User: The target is nitrate reductase from Alsobacter, possibly a single domain of it.

Target sequence: MLDRFRAPRPDPEDVARVKAWAAGALGLGEDDQITVNEIACTDPACPGLETVILVMRAGEKTRAVKIAGSLVALTRPLVEKAVQEQCS

Starting minibinder: SVAAIRRELRKLMKRLQRNGFDKILASDLQSKDPKIRRRARRLFRRIARIVRRALKRLAKRFGPKELQEAIADAQGGIFEVFQALLQAAQQQQQ

This is the structural model for those sequences.
């Protein structure tokens, strides 16, 4: 039986894709680190899930980019805009 | 020093990613499917052990006050994400 009735969940390719979009938009190199995590929103005005992208350049303060929504709902333009606006 | 602590946090992030930190989803921790929920909570417990051991080592090396200053300097970094996931893991235990 197909699993078509299960809710969509991120897989490793979804994580890698979001990382690649963010790293490309920021021009990150090999010595930089990025992680992508789906968490529950901490803001009372946000009743659902939030994606947090952590960007760690060597010798720099860790930057956190927050995007409303589940990881599977993110698109390339949304991710690129968010990291460019929040990592300056 | 802040530079030394930032270097240690980069090492911690690398270790967390190797151990599946970005594969822990808040939605899975709260899933109504017990197989999904149990798998996610098992992975979270592994991550939590790594984080707690790293914090203990950092506190010994840098002292509690210097460590607290470095966490504040990180603003929404690894520890904020970890705490959000911890809250998601604990919501079913009220």
């Amino acid at each position: 039986m197909l699993d078509r009735f299960r809710a969509p969940r991120p897989d490793p390719e979804d994580v890698a894709r979001v990382k690649a979009w963010a790293a490309g938009a920021l021009g990150l190199g090999e010595d930089d680190q990025i992680t992508v995590n789906e968490i529950a929103c901490t803001d009372p005005a946000c009743p659902g899930l939030e994606t947090v992208i952590l960007v760690m350049r060597a010798g720099e303060k860790t930057r956190a980019v927050k995007i409303a929504g589940s990881l599977v709902a993110l698109t390339r333009p949304l991710v690129e805009k968010a990291v460019q606006e929040q990592c300056s | 020093s802040v530079a030394a602590i930032r270097r240690e946090l980069r090492k911690l992030m690398k270790r967390l990613q190797r151990n599946g930190f970005d594969k822990i989803l808040a939605s899975d921790l709260q899933s109504k499917d017990p197989k999904i929920r149990r798998r996610a909570r098992r992975l979270f417990r592994r991550i939590a052990r790594i984080v707690r051991r790293a914090l203990k080592r950092l506190a010994k090396r840098f002292g509690p006050k210097e460590l607290q200053e470095a966490i504040a300097d990180a603003q929404g970094g690894i520890f904020e994400v970890f705490q959000a996931l911890l809250q998601a893991a604990q919501q079913q235990q009220q």

All structures and binding outcomes here are computed predictions, not measurements.

What's the binding outcome of the binder swaps M13Y, D22Y and A26H?

Model: A large predicted reduction, so the start remains the working design. Binder M13 lies against target T35 and M56, D22 forms a salt bridge with target K19, and A26 pairs its backbone with that of target E38. The mutant cannot be placed reliably. Losing the charge or crowding these sites with rings could be responsible.

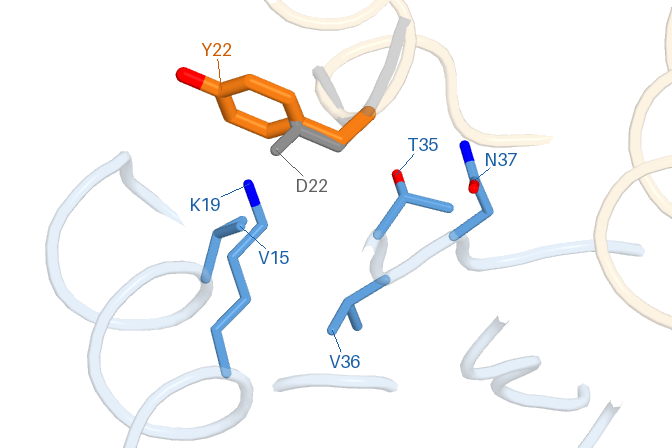
D22Y overlaid on the earlier pose, with the old side chain gray, the new one orange, and target V15, K19 and N37 blue. In every panel, a dashed line is a polar contact in that particular model; some don't hold up in repeat predictions, and the text doesn't count them.

User: How should A26Y with D28Q rank against the working design?

Model: Far below it in predicted binding. In the binder's second helix, A26 sits against target I39, while D28 only grazes target R9. No dependable complex emerges. Tyrosine may be too large where the backbones meet, though removing a negative charge near arginine could also matter.

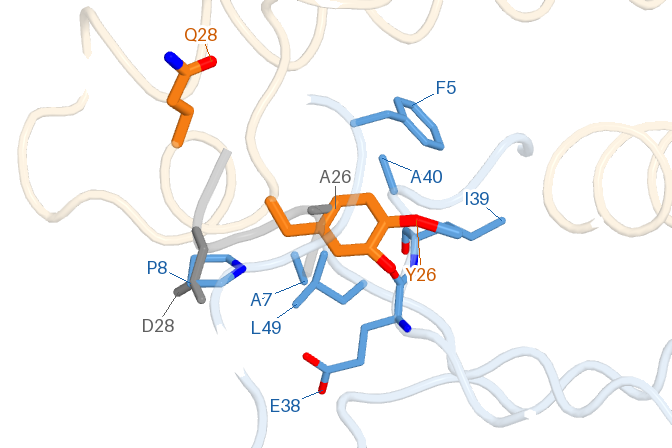
A26Y and D28Q, with target residues including E38, I39 and A40.

User: True or false: I24L, L25I and A26I would cost the binder some binding.

Model: True, much of the predicted binding is lost, and the binder's position becomes uncertain. In the working design, loop residue L25 rests on target P10 and E38, and I24 brushes E38. Isoleucine branches close to the main chain, so at binder positions 25 and 26 it might obstruct backbone pairing with the target strand.

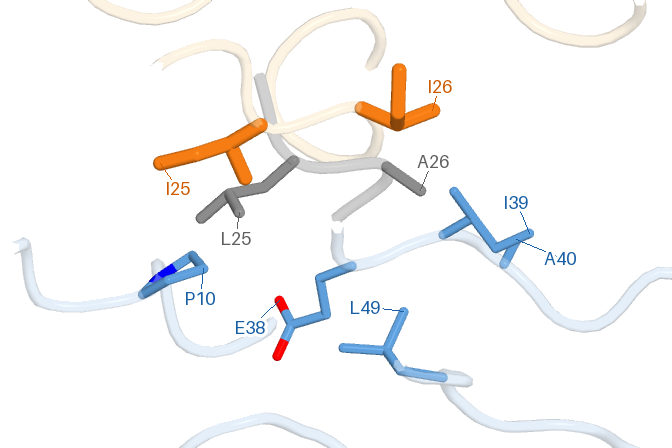
A26I and L25I near target P10, E38 and I39.

User: Characterise the binding outcome of M13L, Q17N and Q87R.

Model: Greatly improved predicted binding, and this mutant becomes the working design. On the binder's first helix, L13 keeps methionine's contacts with target T35 and M56 and adds Q33 and I34. Where Q17 simply leaned on target T35, N17 hydrogen-bonds to it and to the I34 backbone. Binder I78 now meets target M56, while R87 only skims target T42. The shorter side chains at 13 and 17 plausibly seat the helix more snugly on the strand, but no swap is tested alone.

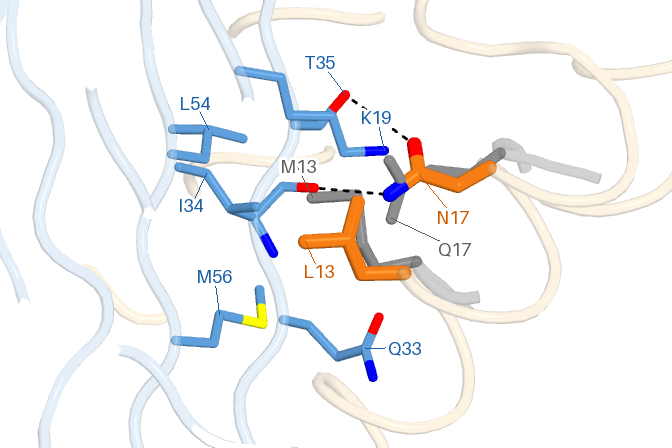
M13L and Q17N beside target Q33, I34, T35 and M56.

User: Would L13M, N17Q and L25Q be a gain or a loss?

Model: A predicted loss. Binder M13 gives up the contact with target I34, and Q17 keeps the I34 backbone bond but loses the hydrogen bond to T35. Binder F21 also stops resting against target N37. Q25 adds a bond to the target's E38 backbone, which apparently does not compensate.

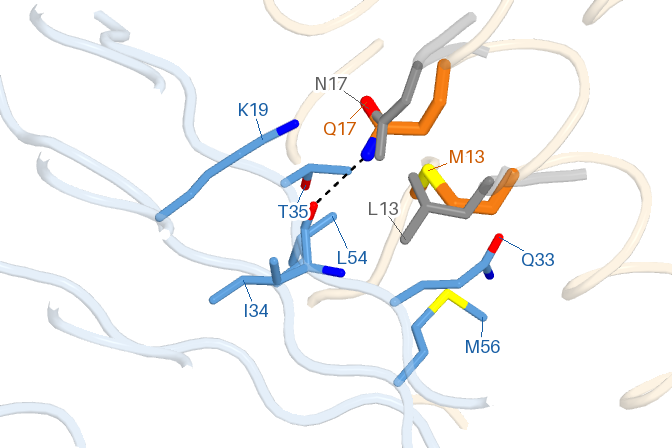
L13M and N17Q with target Q33, I34, T35 and M56.

User: What's the binding outcome of R10H, D73P and I78M?

Model: A predicted reduction. Binder H10 gains hydrogen bonds to the target's loop backbone at R57 and E60, but P73 drops the salt bridge to target K61, and M78 scarcely reaches target M56, where isoleucine sat firmly. Proline, lacking a backbone hydrogen-bond donor, may also disturb the binder's fourth helix.

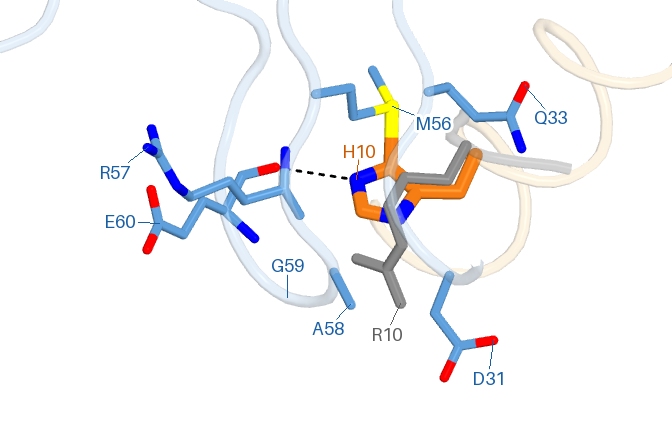
R10H beside target M56, R57, A58 and E60.

User: Where should L13V with I78M rank?

Model: Below the working design in predicted binding. The smaller V13 no longer reaches target I34, and M78 shifts from target M56 to L54. Farther away, binder S27 loses its hydrogen bond to target E38. Valine may be too short to fill leucine's place, though I78M could share the blame.

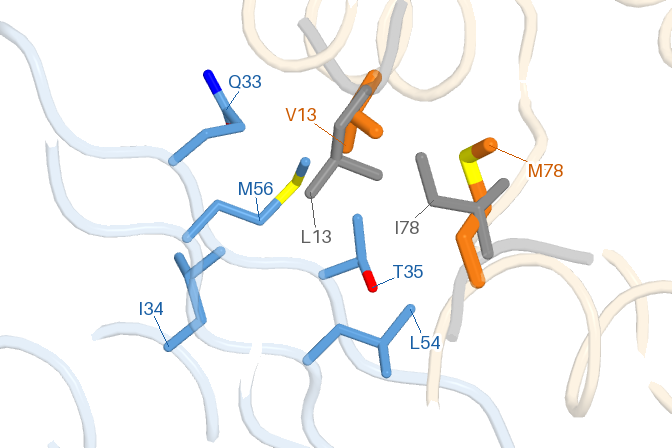
L13V and I78M among target I34, T35, L54 and M56.

User: True or false: K14S, L25H and Q75Y would cost some binding.

Model: True, predicted binding falls. Binder S14 still meets target Q33, and Y75 loses only a faint contact with target T62. H25 retains target P10 and E38 while adding N37 and a bond to the E38 backbone. These contacts do not explain the decline.

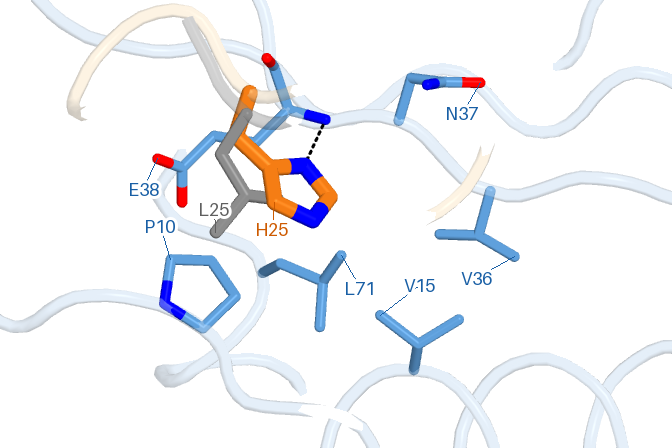
L25H near target P10, N37 and E38.

User: Characterise the outcome of R6Q, R10K and L25T.

Model: Severely impaired predicted binding, with no trustworthy arrangement of the chains. In the working design, the first helix lays R6 along target E60 and K61, and R10 along target M56 and A58. Shorter replacements may lack arginine's reach, and threonine at 25 offers target P10 less nonpolar surface than leucine does.

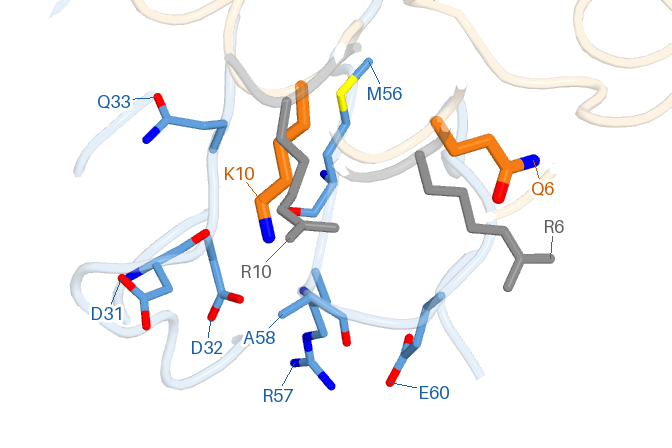
R10K and R6Q overlaid on the earlier pose, near target D31, M56, A58 and E60.

User: Would D73E with A84S be a gain or a loss?

Model: A predicted gain, and both swaps enter the working design. Binder E73 lies against target K61 without the salt bridge that D73 made, and S84, on the fifth helix, touches target I39 as alanine did. The contacts offer no clear explanation. Glutamate generally suits helices better than aspartate, which might contribute.

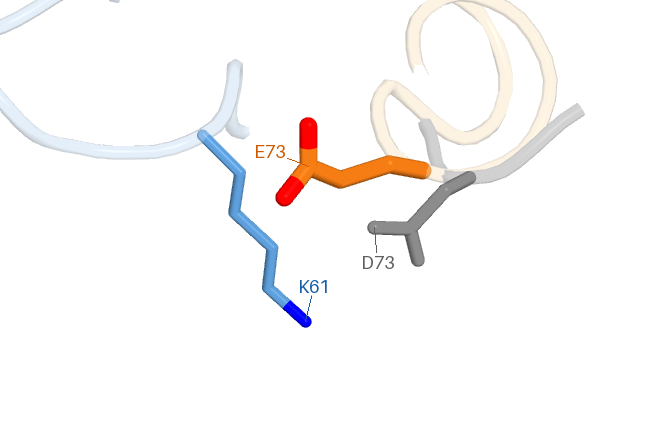
D73E beside target K61.

User: What's the binding outcome of L9M with R10E?

Model: A large predicted reduction. Binder M9 loses leucine's contact with target M56. E10 bonds to target T62 but gives up arginine's contact with A58 and its bond to the D31 backbone. Binder L13 and N17 both let go of target I34, suggesting that the first helix shifts. A negative charge may be unwelcome near the target's acidic D31 and E60.

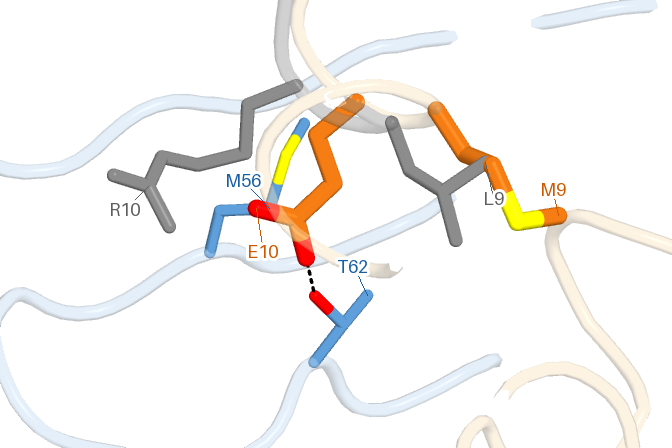
R10E and L9M near target M56 and T62, with the old binder overlaid on the new pose.

User: How should F21V with I78Q rank against the working design?

Model: Far below it in predicted binding. Binder F21, in a loop, rests against target N37 and bonds to it through the backbone, while I78 covers target M56. The mutant has no reliable placement. Shrinking the phenylalanine may loosen the loop, and polar glutamine may suit the methionine surface poorly.

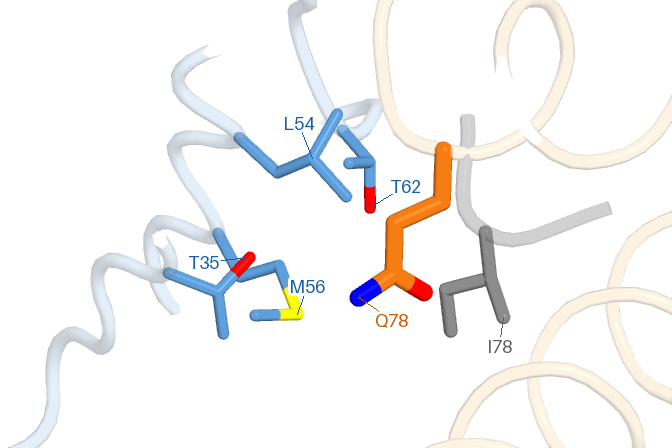
I78Q with target T35, L54, M56 and T62.

User: True or false: L9M, D22F and I36D would cost some binding.

Model: True, predicted binding drops sharply, leaving the complex unresolved. Beforehand, binder L9 meets target M56, D22 touches target V15 and pairs with K19, and I36 is marginally near target R9. Phenylalanine cannot replace that salt bridge, and neither could the earlier tyrosine, so the charge may matter, although both come with other swaps.

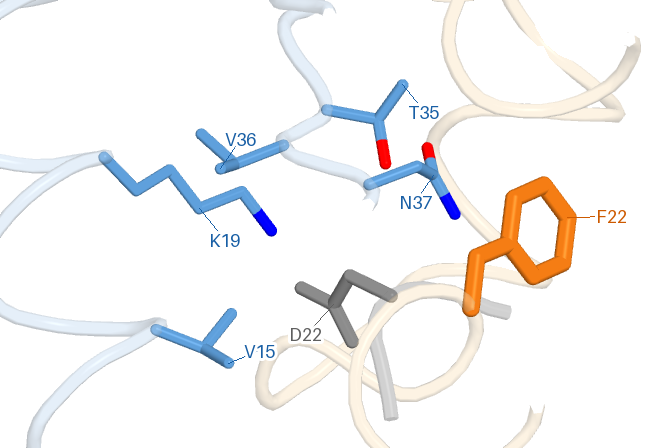
D22F overlaid on the earlier pose, near target V15, K19 and N37.

User: Characterise the outcome of N17Q with E73D.

Model: Strongly impaired predicted binding. Binder D73 still touches target K61, but Q17 again loses the hydrogen bond to target T35. Along the same helix, L9, R10 and L13 lose target M56, A58 and I34 respectively. Glutamine's extra carbon may prop the helix away from the target, though E73D could contribute too.

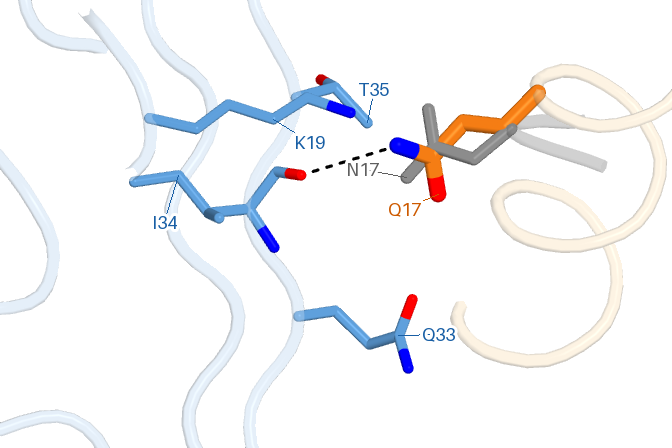
N17Q beside target Q33, I34 and T35.

User: Would I24V, E80M and L85H be a gain or a loss?

Model: A predicted gain, making this mutant the working design. On the binder's fifth helix, M80 trades a salt bridge with target K66 for packing against V52 and K66. Methionine's flexible, nonpolar chain plausibly suits valine and the hydrocarbon stem of lysine. H85 keeps the contact with target I39, and V24 stays peripheral. Binder S84 gains a bond to the target's A40 backbone and L25 reaches target R9, although some contacts lapse, including binder L13 with target I34. No single swap can take the credit.

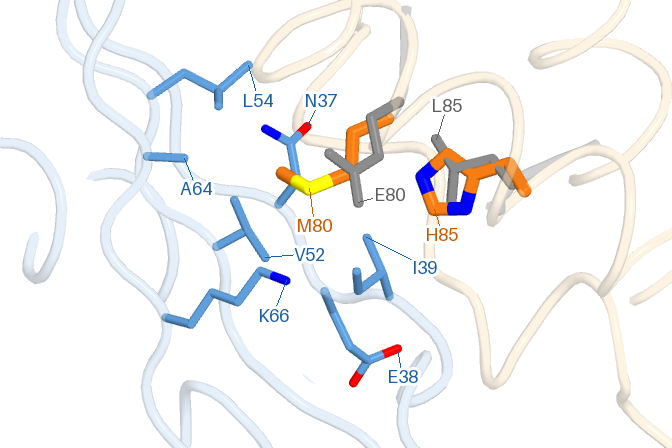
E80M and L85H near target I39, V52 and K66.

User: What's the binding outcome of K35R with V81I?

Model: No meaningful predicted shift, so neither swap is kept. Binder position 35 makes no lasting target contact either way. I81 adds target I39 and V52 to valine's contacts with N37 and L54, so the site seems to accommodate the extra bulk without evident benefit.

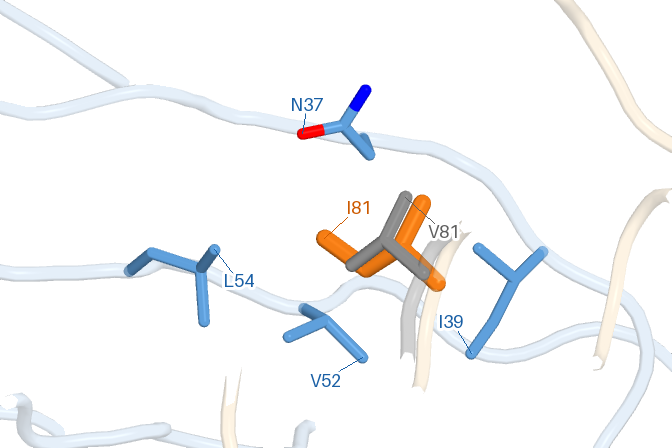
V81I among target N37, I39, V52 and L54.

User: Where should D22I, A26Q and S27K rank?

Model: Far below the working design in predicted binding, with no credible docking. Isoleucine removes the charge that pairs with target K19. Binder A26 and S27 both hydrogen-bond to target E38, and longer side chains may prevent that close approach, even though lysine is opposite in charge to glutamate.

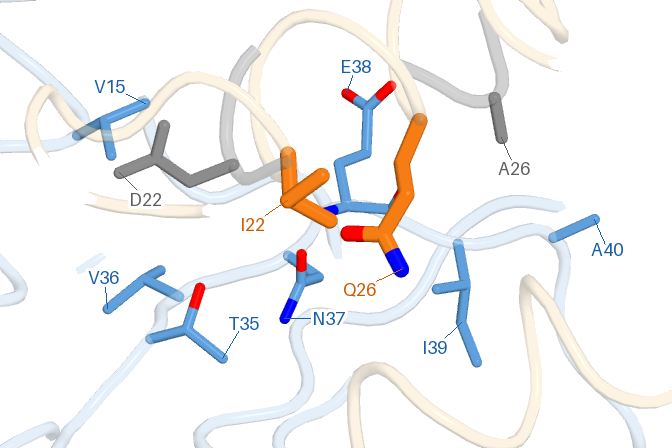
A26Q and D22I overlaid on the earlier pose, near target V15, E38, I39 and A40.

User: True or false: L13Q, L25I and E73A would cost some binding.

Model: True, the predicted loss is large, and the binding geometry is uncertain. Binder L13 normally sits against target Q33, T35 and M56, and L25 against target R9, P10 and E38, whereas E73 hardly engages. Added polarity at 13 or altered branching at 25 therefore seems the likelier cause.

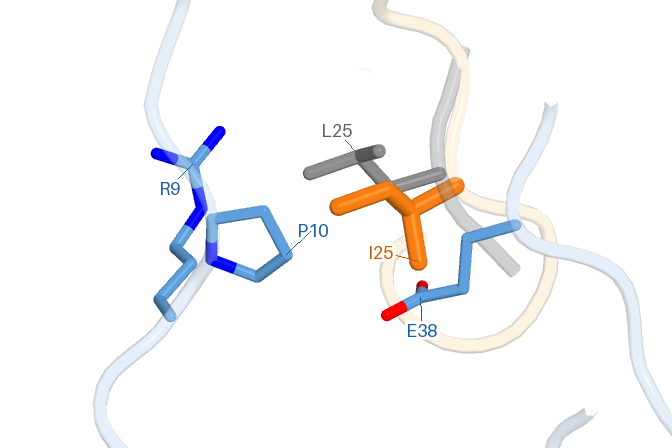
L25I overlaid on the earlier pose, beside target R9, P10 and E38.

User: Characterise the outcome of L13T with S27I.

Model: Heavily impaired predicted binding, with no well-defined complex. Threonine is shorter and more polar than leucine, so it may cover target T35 and M56 poorly. Isoleucine lacks the hydroxyl with which binder S27 bonds to target E38. Either swap could account for the drop.

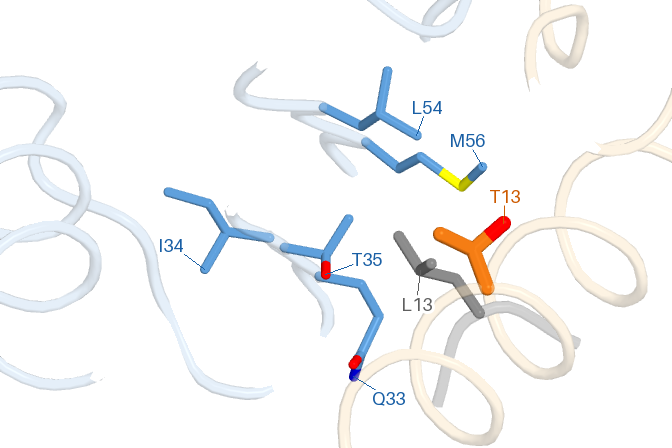
L13T overlaid on the earlier pose, near target Q33, T35 and M56.

User: Which design comes out best, and what does this target want from a binder?

Model: The best carries M13L, Q17N, I24V, D73E, E80M, A84S, L85H and Q87R. Its predicted binding is far better than the start's, and its interface is modelled with confidence.

Final sequence: SVAAIRRELRKLLKRLNRNGFDKVLASDLQSKDPKIRRRARRLFRRIARIVRRALKRLAKRFGPKELQEAIAEAQGGIFMVFQSHLRAAQQQQQ

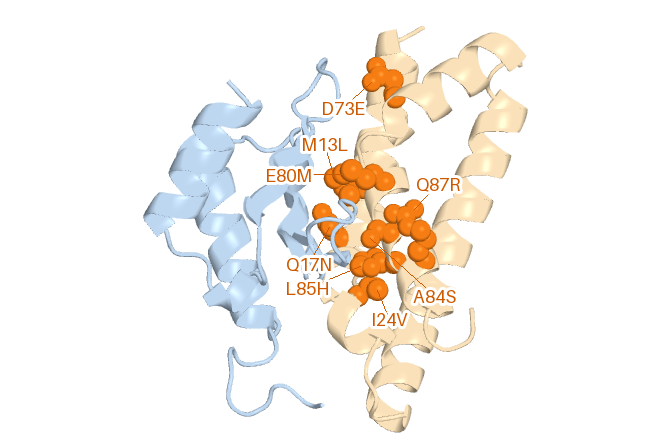
The final complex, with the target pale blue, the binder pale orange, and side chains that differ from the start as orange spheres.

The predictions favor a first helix seated close to target Q33 through T35 and M56. That means leucine at binder positions 9 and 13, a short hydrogen-bonding asparagine at 17, and arginines at 6 and 10 reaching the target's backbone at G59 and D31.

In the following loop and helix, they favor an acidic D22 facing target K19, leucine at 25 against target P10, and small A26 and S27 bonding to target E38, with D28 pairing with target R9. On the fifth helix, nonpolar I78, M80 and V81 cover target M56, V52 and L54, while S84 and H85 meet target I39.

They disfavor bulk at binder positions 26 and 27, loss of the charge at 22, glutamine at 17, and replacements for R10, L13 or L25. Since every mutant combines swaps, these preferences for individual positions remain inferences.